Q: The target is an EfeO-type cupredoxin-like domain-containing protein from an Acidobacteriota bacterium, and the binder is a 91-residue minibinder.

Target sequence: MMVTWRFVRAGSMAILLAACADCSSSSPSPTPTPAPTPTPTPGGGTITIANNAVSPRNITIARGSQVTFVNNDSRRHDMYSNPHPEHTDCPEINDVGTLNPGQSRQTGNMNTVRTCGYHDHNQDTVVSLQGTITIQ

Starting design: QLIIILMIQQLIRLFQQLQALYQQYQDIQRSQRHRQRQQRRQRNNRTRNQRRRNREDERNDRQQMQQLIRQARQLIQQIRQHIRDLFRFLQ

Folding the sequences together gives this model.
């Protein structure tokens, strides 16, 4: 019994659909250039998120400077000041907030000499996403 | 035999992609709930910059959720087509 299988043609259509999915999946017009990320002030630092962990976890910065948080994870991370859930210790950190994959954001200028804790609001108990910023 | 294996593997990949979209959608909903709770707790303590960031994030979340819904619809259509093709092959 010969199964004249339309799936051979449907398989070809699936291949064409997959190719079209690559082409038609919003072949985006040239993505508008994102607004420039502000350059950190001298004495600031960068904290990178990857593999559900921040690095470096603890950073020291000069008074008046900013910390840039960079999300290199495929998942969003919501970075806020301790304590969870009020986020009141260092409100400048709350300027970061939500980081979608690939997004970078800066704290406000951190003008008070102190040590500030931070965490991921979506994963507030996950220690690998917690750390400190020490302002000197 | 090889054809059936390839069809099943592709179907598995499509379901894995759908699971990833669902996870992204849940993450957005979680961020929205937490932002709303923070706004209620701190309505007198937010800076102008934080209010602006919250408005931007709300707009971006709506756009991303719409995009995820569109992507899920396309993926569901692909899954349905592959299931039909598999059943036709197995007749």
């Amino acid at each position: 019994m010969m199964v004249t299988w339309r799936f051979v043609r449907a398989g070809s259509m699936a291949i064409l659909l997959a190719a079209c999915a690559d082409c038609s999946s919003s072949s985006p017009s040239p993505t508008p250039t994102p607004a420039p990320t502000p350059t950190p002030t001298p004495g600031g630092g960068t904290i990178t998120i990857a593999n559900n962990a921040v690095s470096p976890r603890n950073i020291t910065i000069a008074r008046g400077s900013q910390v840039t948080f960079v999300n290199n994870d495929s998942r969003r991370h919501d970075m806020y000041s301790n304590p969870h859930p009020e986020h009141t210790d260092c409100p400048e950190i709350n300027d970061v907030g939500t980081l979608n994959p690939g997004q970078s954001r800066q704290t406000g200028n951190m003008n008070t000499v102190r040590t500030c804790g931070y965490h991921d609001h979506n994963q507030d108990t996950v220690v690998s996403l917690q750390g400190t910023i020490t302002i000197q | 035999q090889l054809i059936i294996i390839l069809m099943i593997q592709q179907l598995i990949r499509l379901f894995q992609q759908l699971q990833a979209l669902y996870q992204q959608y849940q993450d957005i909903q979680r961020s929205q709930r937490h932002r709303q709770r923070q706004q209620r707790r701190q309505r007198n303590n937010r800076t102008r910059n934080q209010r602006r960031r919250n408005r931007e994030d709300e707009r971006n979340d709506r756009q991303q959720m719409q995009q995820l819904i569109r992507q899920a619809r396309q993926l569901i259509q692909q899954i349905r087509q592959h299931i039909r093709d598999l059943f036709r092959f197995l007749q």

How does this design sit on the target?

A: Every structure and binding outcome here is a computed prediction, with nothing measured at the bench. The binder lays two helices against a surface bearing several arginines. On the first helix, Asp27 forms a salt bridge with target Arg75, Ser31 hydrogen-bonds to target Arg76 and Asp78, and His34 and Gln38 meet target His121 and His87, respectively. On the second, Asp57 pairs with target Arg105 and Asp61 with target Arg76.

Each candidate edits the baseline, meaning the best binder so far.

Q: Would Asp27→Ser likely compromise the binder's hold on the target?

A: Yes, the predicted hold is far weaker. Asp27 rests against target Arg75 and Arg76 and pairs with the charge of Arg75. With serine, no reliable pose emerges. Serine is shorter and neutral, so the missing salt bridge is the likely cause. The starting design remains the baseline.

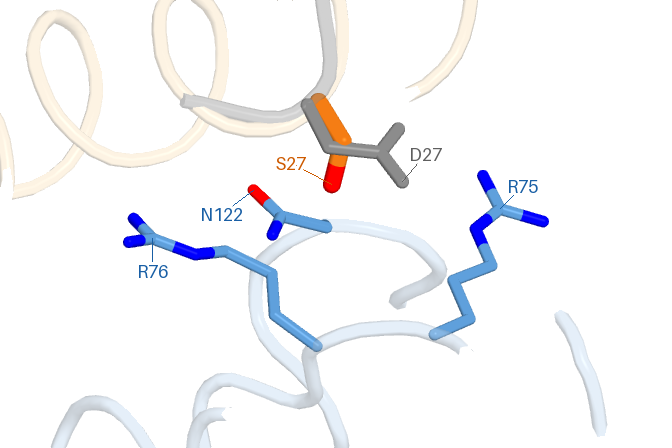
Asp27→Ser overlaid on the baseline pose near target Arg75 and Arg76, with the old side chain gray, the new one orange and target residues blue. These views use one predicted model apiece and draw its polar contacts as dashes; the text counts only contacts that most of the models share.

Q: Is combining Arg41→Met, Gln42→Asn, Gln50→Phe and Asp61→Lys bad news for binding?

A: Yes, predicted binding suffers badly. In the baseline, Arg41 touches target Pro85, both glutamines hydrogen-bond to the target's backbone, and Asp61 pairs with target Arg76. The candidate cannot be placed with confidence. Lysine could repel that arginine, though any of the four edits may contribute.

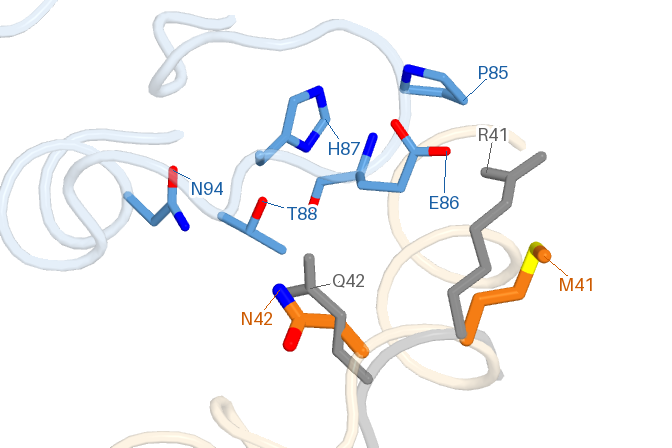
Gln42→Asn and Arg41→Met overlaid on the baseline pose near target Pro85, Glu86 and His87.

Q: If we make Ser31→Ile, Gln64→Val and Asp85→Trp, do we lose affinity?

A: Yes, predicted affinity falls steeply, and the pose becomes uncertain. Ser31 and Gln64 both hydrogen-bond to target Arg76, while Asp85 has no lasting contact. Isoleucine and valine side chains cannot form such bonds, which may leave the arginine short of partners.

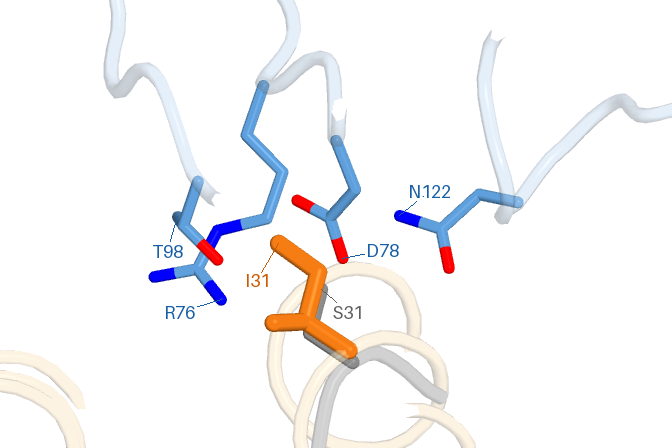
Ser31→Ile overlaid on the baseline pose near target Arg76 and Asp78.

Q: Is the candidate with Ile3→Leu, Met7→Leu and Ser31→Gln predicted to improve on the baseline?

A: No, it is a large step backward, without a dependable pose. Of the three original residues, only Ser31 steadily contacts the target. Glutamine is also polar, but may be too long to fit beside target Arg76 and Asp78.

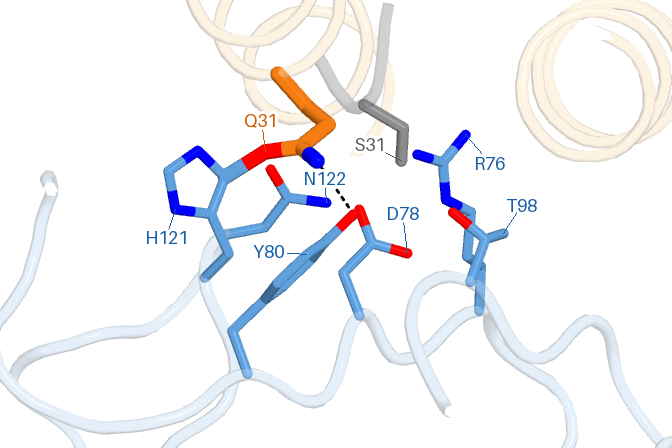
Ser31→Gln with target Arg76, Asp78 and Tyr80.

Q: Are Ser31→Asp, Gln50→Thr and Asp57→Tyr together a gain or a loss for binding?

A: Seemingly a large loss, and the prediction settles on no clear arrangement. Aspartate at 31 would put a negative charge beside target Asp78, threonine might miss Gln50's bond to the backbone of target Pro91, and tyrosine cannot replace the salt bridge to target Arg105. Their effects cannot be separated.

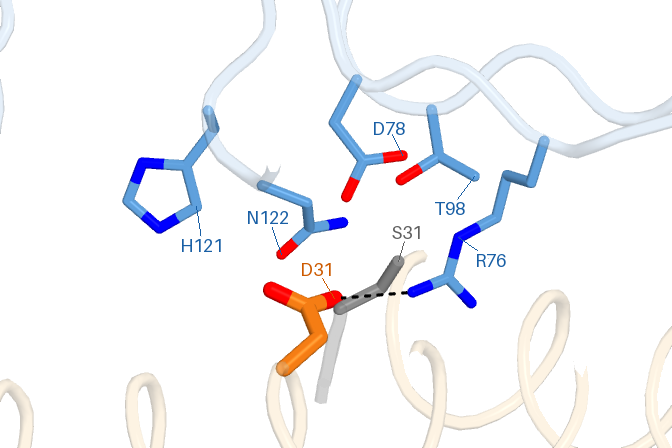
Ser31→Asp with target Arg76, Asp78 and Thr98.

Q: In what direction, if any, would Gln42→Ser, Arg53→Asp and Asp57→Thr move binding?

A: Sharply downward, by prediction, with no trustworthy pose. Binder Arg53 lies against target Arg105, so an acid there looks attractive. But the candidate also gives up Asp57's salt bridge to that arginine and shortens Gln42, which bonds to the backbone of target Glu86. Relocating the acid apparently does not compensate.

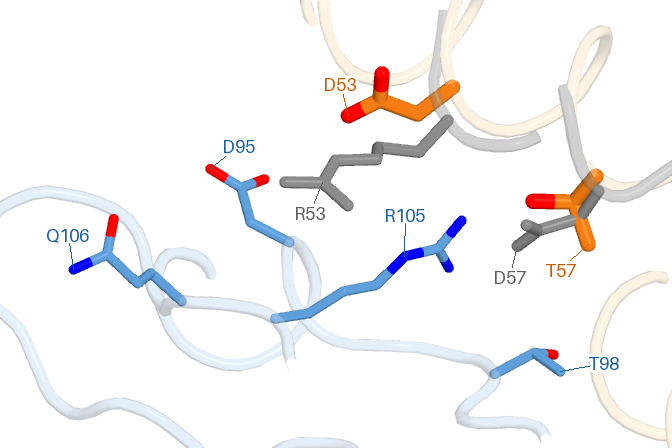
Arg53→Asp and Asp57→Thr overlaid on the baseline pose near target Asp95 and Arg105.

Q: Would Arg30→Met, Thr47→Ile, Arg88→Asn and Leu90→Glu likely loosen the binder's hold?

A: Yes, the hold is expected to weaken, and the placement is unsure. Among the residues replaced, only Arg30 has a steady contact, lying against target Asn122 near the like charge of target Arg75. Methionine removes that repulsion, so perhaps the site prefers a polar tip, or the other edits disturb the binder itself.

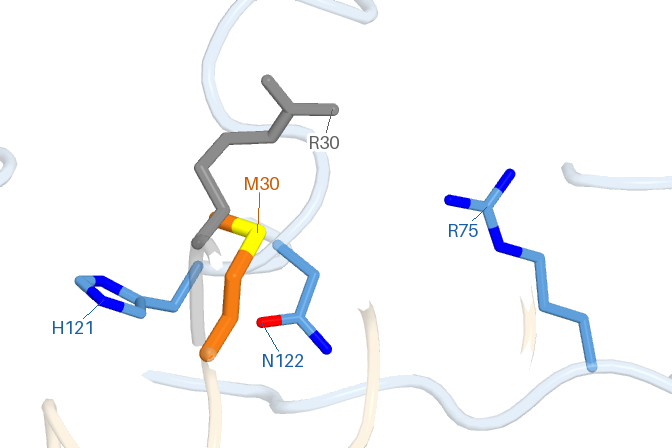
Arg30→Met with target Arg75, His121 and Asn122.

Q: Are Met7→Trp, Asp27→Asn and Phe89→His bad news for binding?

A: Yes, modelled binding suffers greatly, and no convincing pose remains. Met7 and Phe89 have no regular target partner. Asparagine keeps roughly the shape of Asp27 but lacks the charge that pairs with target Arg75. Alongside the serine result, this suggests that the charge matters.

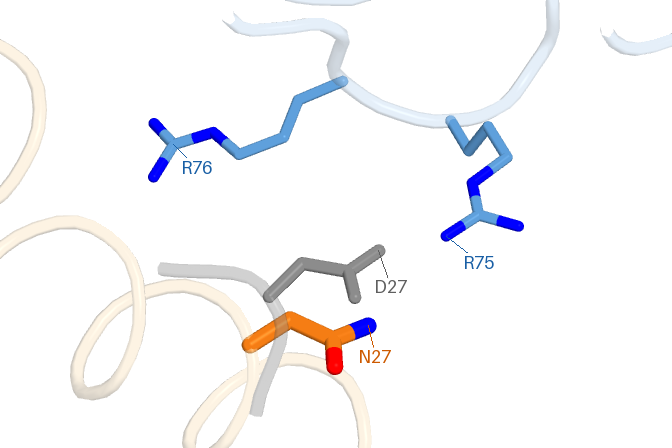
Asp27→Asn with target Arg75 and Arg76.

Q: If we make Phe89→Trp alone, do we lose affinity?

A: No, predicted affinity stays about the same. Neither ring engages the target consistently. Elsewhere, binder Ile28 stops touching target Arg76 at no evident cost. The edit is not carried forward.

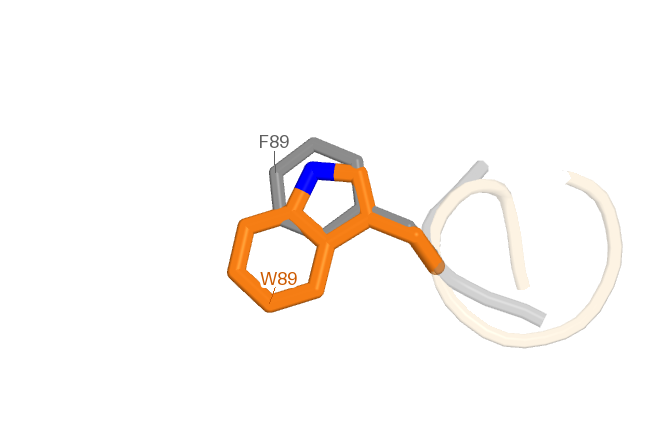
Phe89→Trp with the baseline binder overlaid on the new pose and no target residue near enough to draw.

Q: Do Ile28→Tyr, Ser31→Tyr and Asp85→Phe improve on the baseline?

A: No, they are a large predicted step backward, leaving the pose unresolved. Ile28 and Ser31 both sit against target Arg76, whereas Asp85 lacks a steady partner. Two bulky rings one helical turn apart could crowd the arginine and disrupt the bonds that serine supplies.

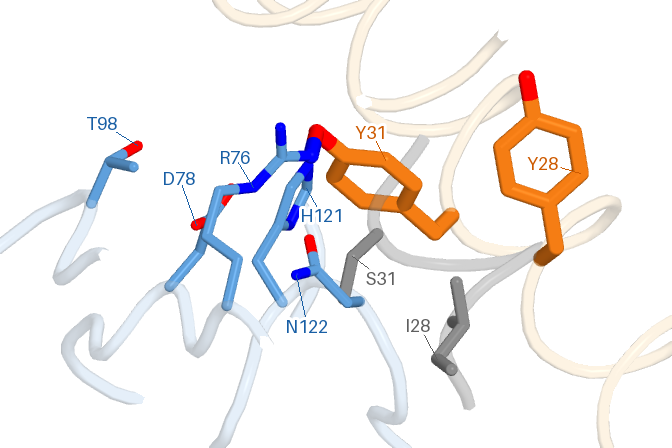
Ser31→Tyr and Ile28→Tyr with target Arg76 and Asp78.

Q: Is the set Glu56→Gln, Asp61→Arg and Phe89→Trp a gain or a loss?

A: A heavy computed loss, with no reliable docking. Phe89→Trp is neutral alone, and Glu56 has no stable contact in this baseline. Suspicion therefore falls mainly on Asp61→Arg, which would confront target Arg76 with a like charge in place of a salt bridge.

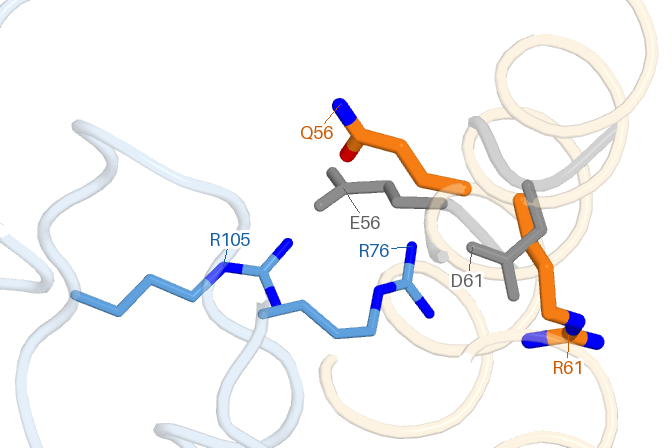
Asp61→Arg and Glu56→Gln overlaid on the baseline pose near target Arg76 and Arg105.

Q: Which way, if any, would Ile3→Leu, Arg30→Lys and Asn49→Gln move binding?

A: Upward, by prediction, and this candidate becomes the baseline. The pose shifts, and Lys30 keeps the contact with target Asn122 without arginine's close approach to target Arg75. Leu3 and Gln49 make no steady contact, though Asn49 grazes target Asp95 before the edit. Reduced repulsion is plausible, but no single edit can take the credit.

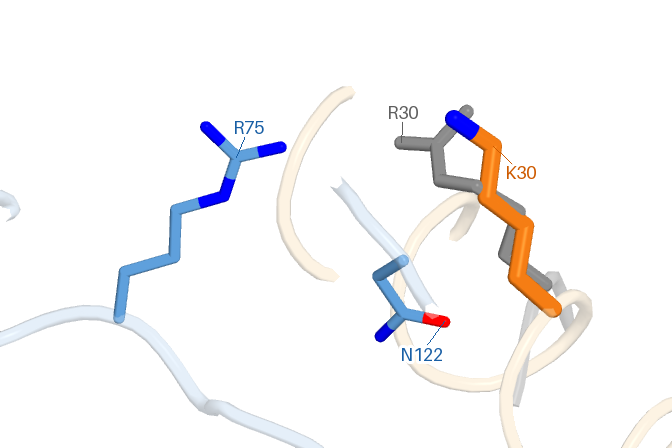
Arg30→Lys with target Arg75 and Asn122.

Q: Would His34→Asn likely compromise the hold?

A: Unlikely; the modelled hold tightens, and the edit joins the baseline. His34 hydrogen-bonds to target His121 and leans on it. Asn34 still touches His121, but now rests against target Tyr80 and bonds to that instead.

The pose shifts too: the backbone of binder Asp27 bonds to target Asn122, binder Gln50 settles against target Asp95, and binder Arg53 bonds to the backbone of target Gln106. The smaller side chain may let both helices seat better.

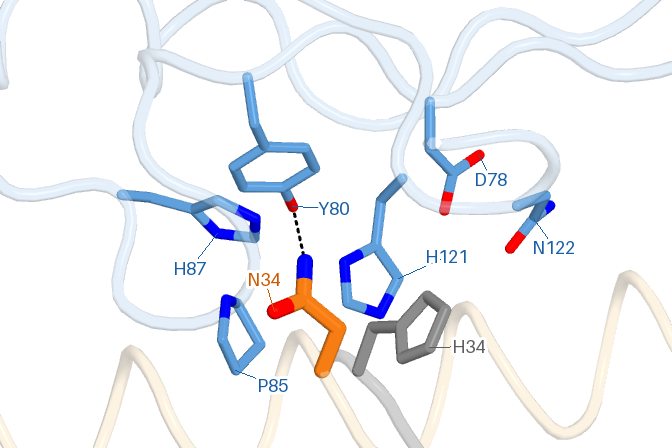
His34→Asn with target Tyr80 and His121.

Q: Is the combination of Asp27→Asn, Ile28→Glu, Gln38→Asn and Gln64→His bad news?

A: Yes, predicted binding suffers severely, and the binder's position is uncertain. The salt bridge to target Arg75 is again removed. Also at risk are Ile28's contact with target Arg76, Gln38's bond to target His87, and Gln64's bonds to target Arg76 and Asn100. Losing the charge at 27 could be enough by itself.

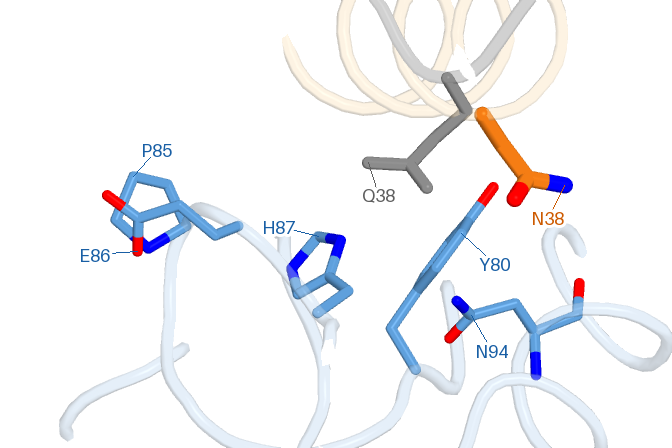
Gln38→Asn overlaid on the baseline pose near target Tyr80, His87 and Asn94.

Q: If we make Lys30→Arg, Arg37→Phe, Gln42→Leu and Asn60→His, do we lose affinity?

A: No, computed affinity is roughly kept, and the baseline stands. Arg30 engages target Asn122 just as lysine does. Phe37 and His60 turn glancing contacts into packing on target Glu86 and Asn100, respectively, while Leu42 loses a faint touch on target Pro91. Binder Asp27, Ser31 and Arg41 also give up some contact, so gains and losses may cancel.

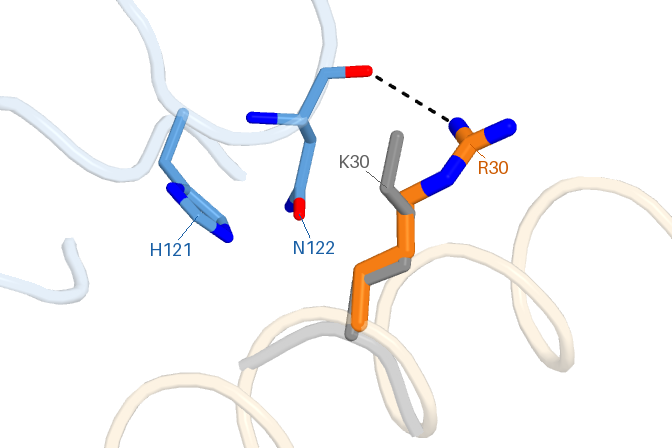
Lys30→Arg with target His121 and Asn122.

Q: Is the candidate with Gln38→Met, Arg53→Asn, Arg88→Glu and Phe89→Tyr predicted to be an improvement?

A: Yes, and all four edits enter the baseline. Gln38's hydrogen bond to target His87 gives way to methionine nestling against target Tyr80, His87 and Asn94; a flexible, nonpolar chain suits such rings. Asn53 still touches target Arg105 without arginine's like charge, and keeps the bond to the backbone of target Asp95.

Binder Gln49 takes over the bond to the backbone of target Gln106, while binder Asn34 loses its packing on target Tyr80. Positions 88 and 89 remain without steady contacts, so the edits at 38 and 53 are the likelier contributors, though neither is isolated.

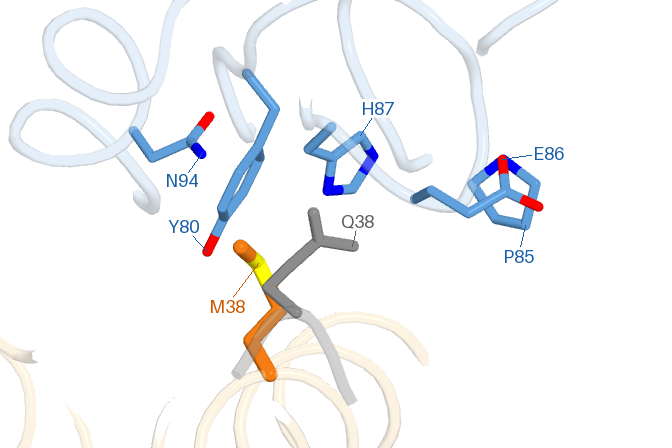
Gln38→Met with target Tyr80, His87 and Asn94.

Q: Do Lys30→Thr, Gln50→Tyr, Asp57→Leu and Gln78→Phe amount to a gain or a loss?

A: A large predicted loss. In a shifted pose, Thr30 touches target Asn122 but lacks lysine's bond to its backbone. Tyr50 only brushes target Asp95, to which glutamine hydrogen-bonds. Leu57 meets target Thr98 in place of the salt bridge to target Arg105, and Phe78 just grazes target Met13. Binder Gln49 and Asn53 also lose their bonds to the target's backbone. The new contacts seem a poor trade for this polar network.

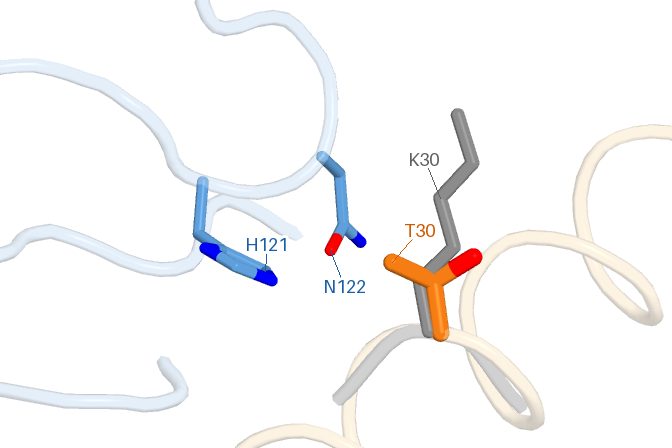
Lys30→Thr with target His121 and Asn122.

Q: In what direction, if any, would Met7→Ile, Asp27→Arg, Asp61→Trp and Gln78→Phe move binding?

A: Far downward in the prediction, with no credible pose, so the baseline stays. Met7 and Gln78 have no consistent contacts, but the two aspartates pair with target Arg75 and Arg76. Removing both salt bridges while adding a positive charge probably explains the drop.

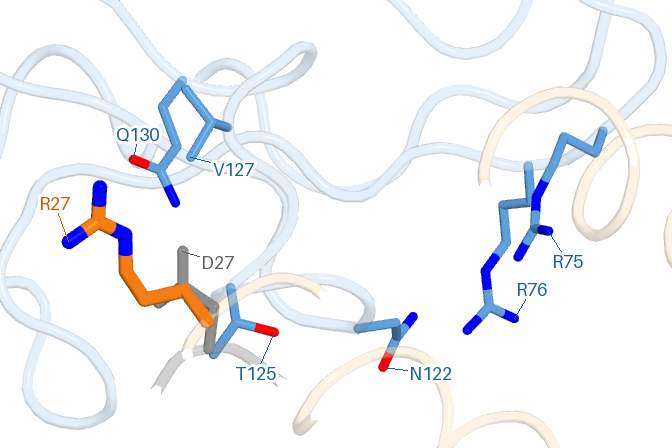
Asp27→Arg with target Arg75, Arg76 and Asn122.

Q: Which design is best overall?

A: The one carrying Ile3→Leu, Arg30→Lys, His34→Asn, Gln38→Met, Asn49→Gln, Arg53→Asn, Arg88→Glu and Phe89→Tyr. It is predicted to bind far better than the start, and its interface is modelled with confidence.

Final design: QLLIILMIQQLIRLFQQLQALYQQYQDIQKSQRNRQRMQRRQRNNRTRQQRRNNREDERNDRQQMQQLIRQARQLIQQIRQHIRDLFEYLQ

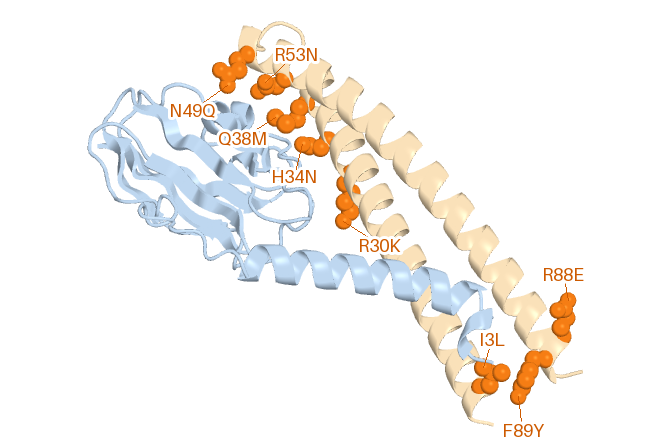
The whole final complex, with the target pale blue, the binder pale orange and side chains that differ from the start as orange spheres.

Q: What does this target want from a binder?

A: The predictions favor acids facing its arginines: binder Asp27 for target Arg75, Asp61 for target Arg76, and Asp57, joined by Glu56, for target Arg105. Among these, only Asp27 is tested alone. They also favor small polar side chains in the middle of the first helix, with Ser31 bonding to target Arg76 and Asp78, and Asn34 to target Tyr80.

With less certainty, since the edits come in groups, they favor lysine or arginine at 30 to reach the backbone of target Asn122, methionine at 38 against target Tyr80 and His87, and neutral amides at 49, 50 and 53 around target Asp95 and at 64 beside target Arg76 and Asn100.

They argue against neutralizing or reversing the charges at 27, 57 and 61, enlarging residue 31, and replacing the second helix's polar contacts with hydrophobic bulk.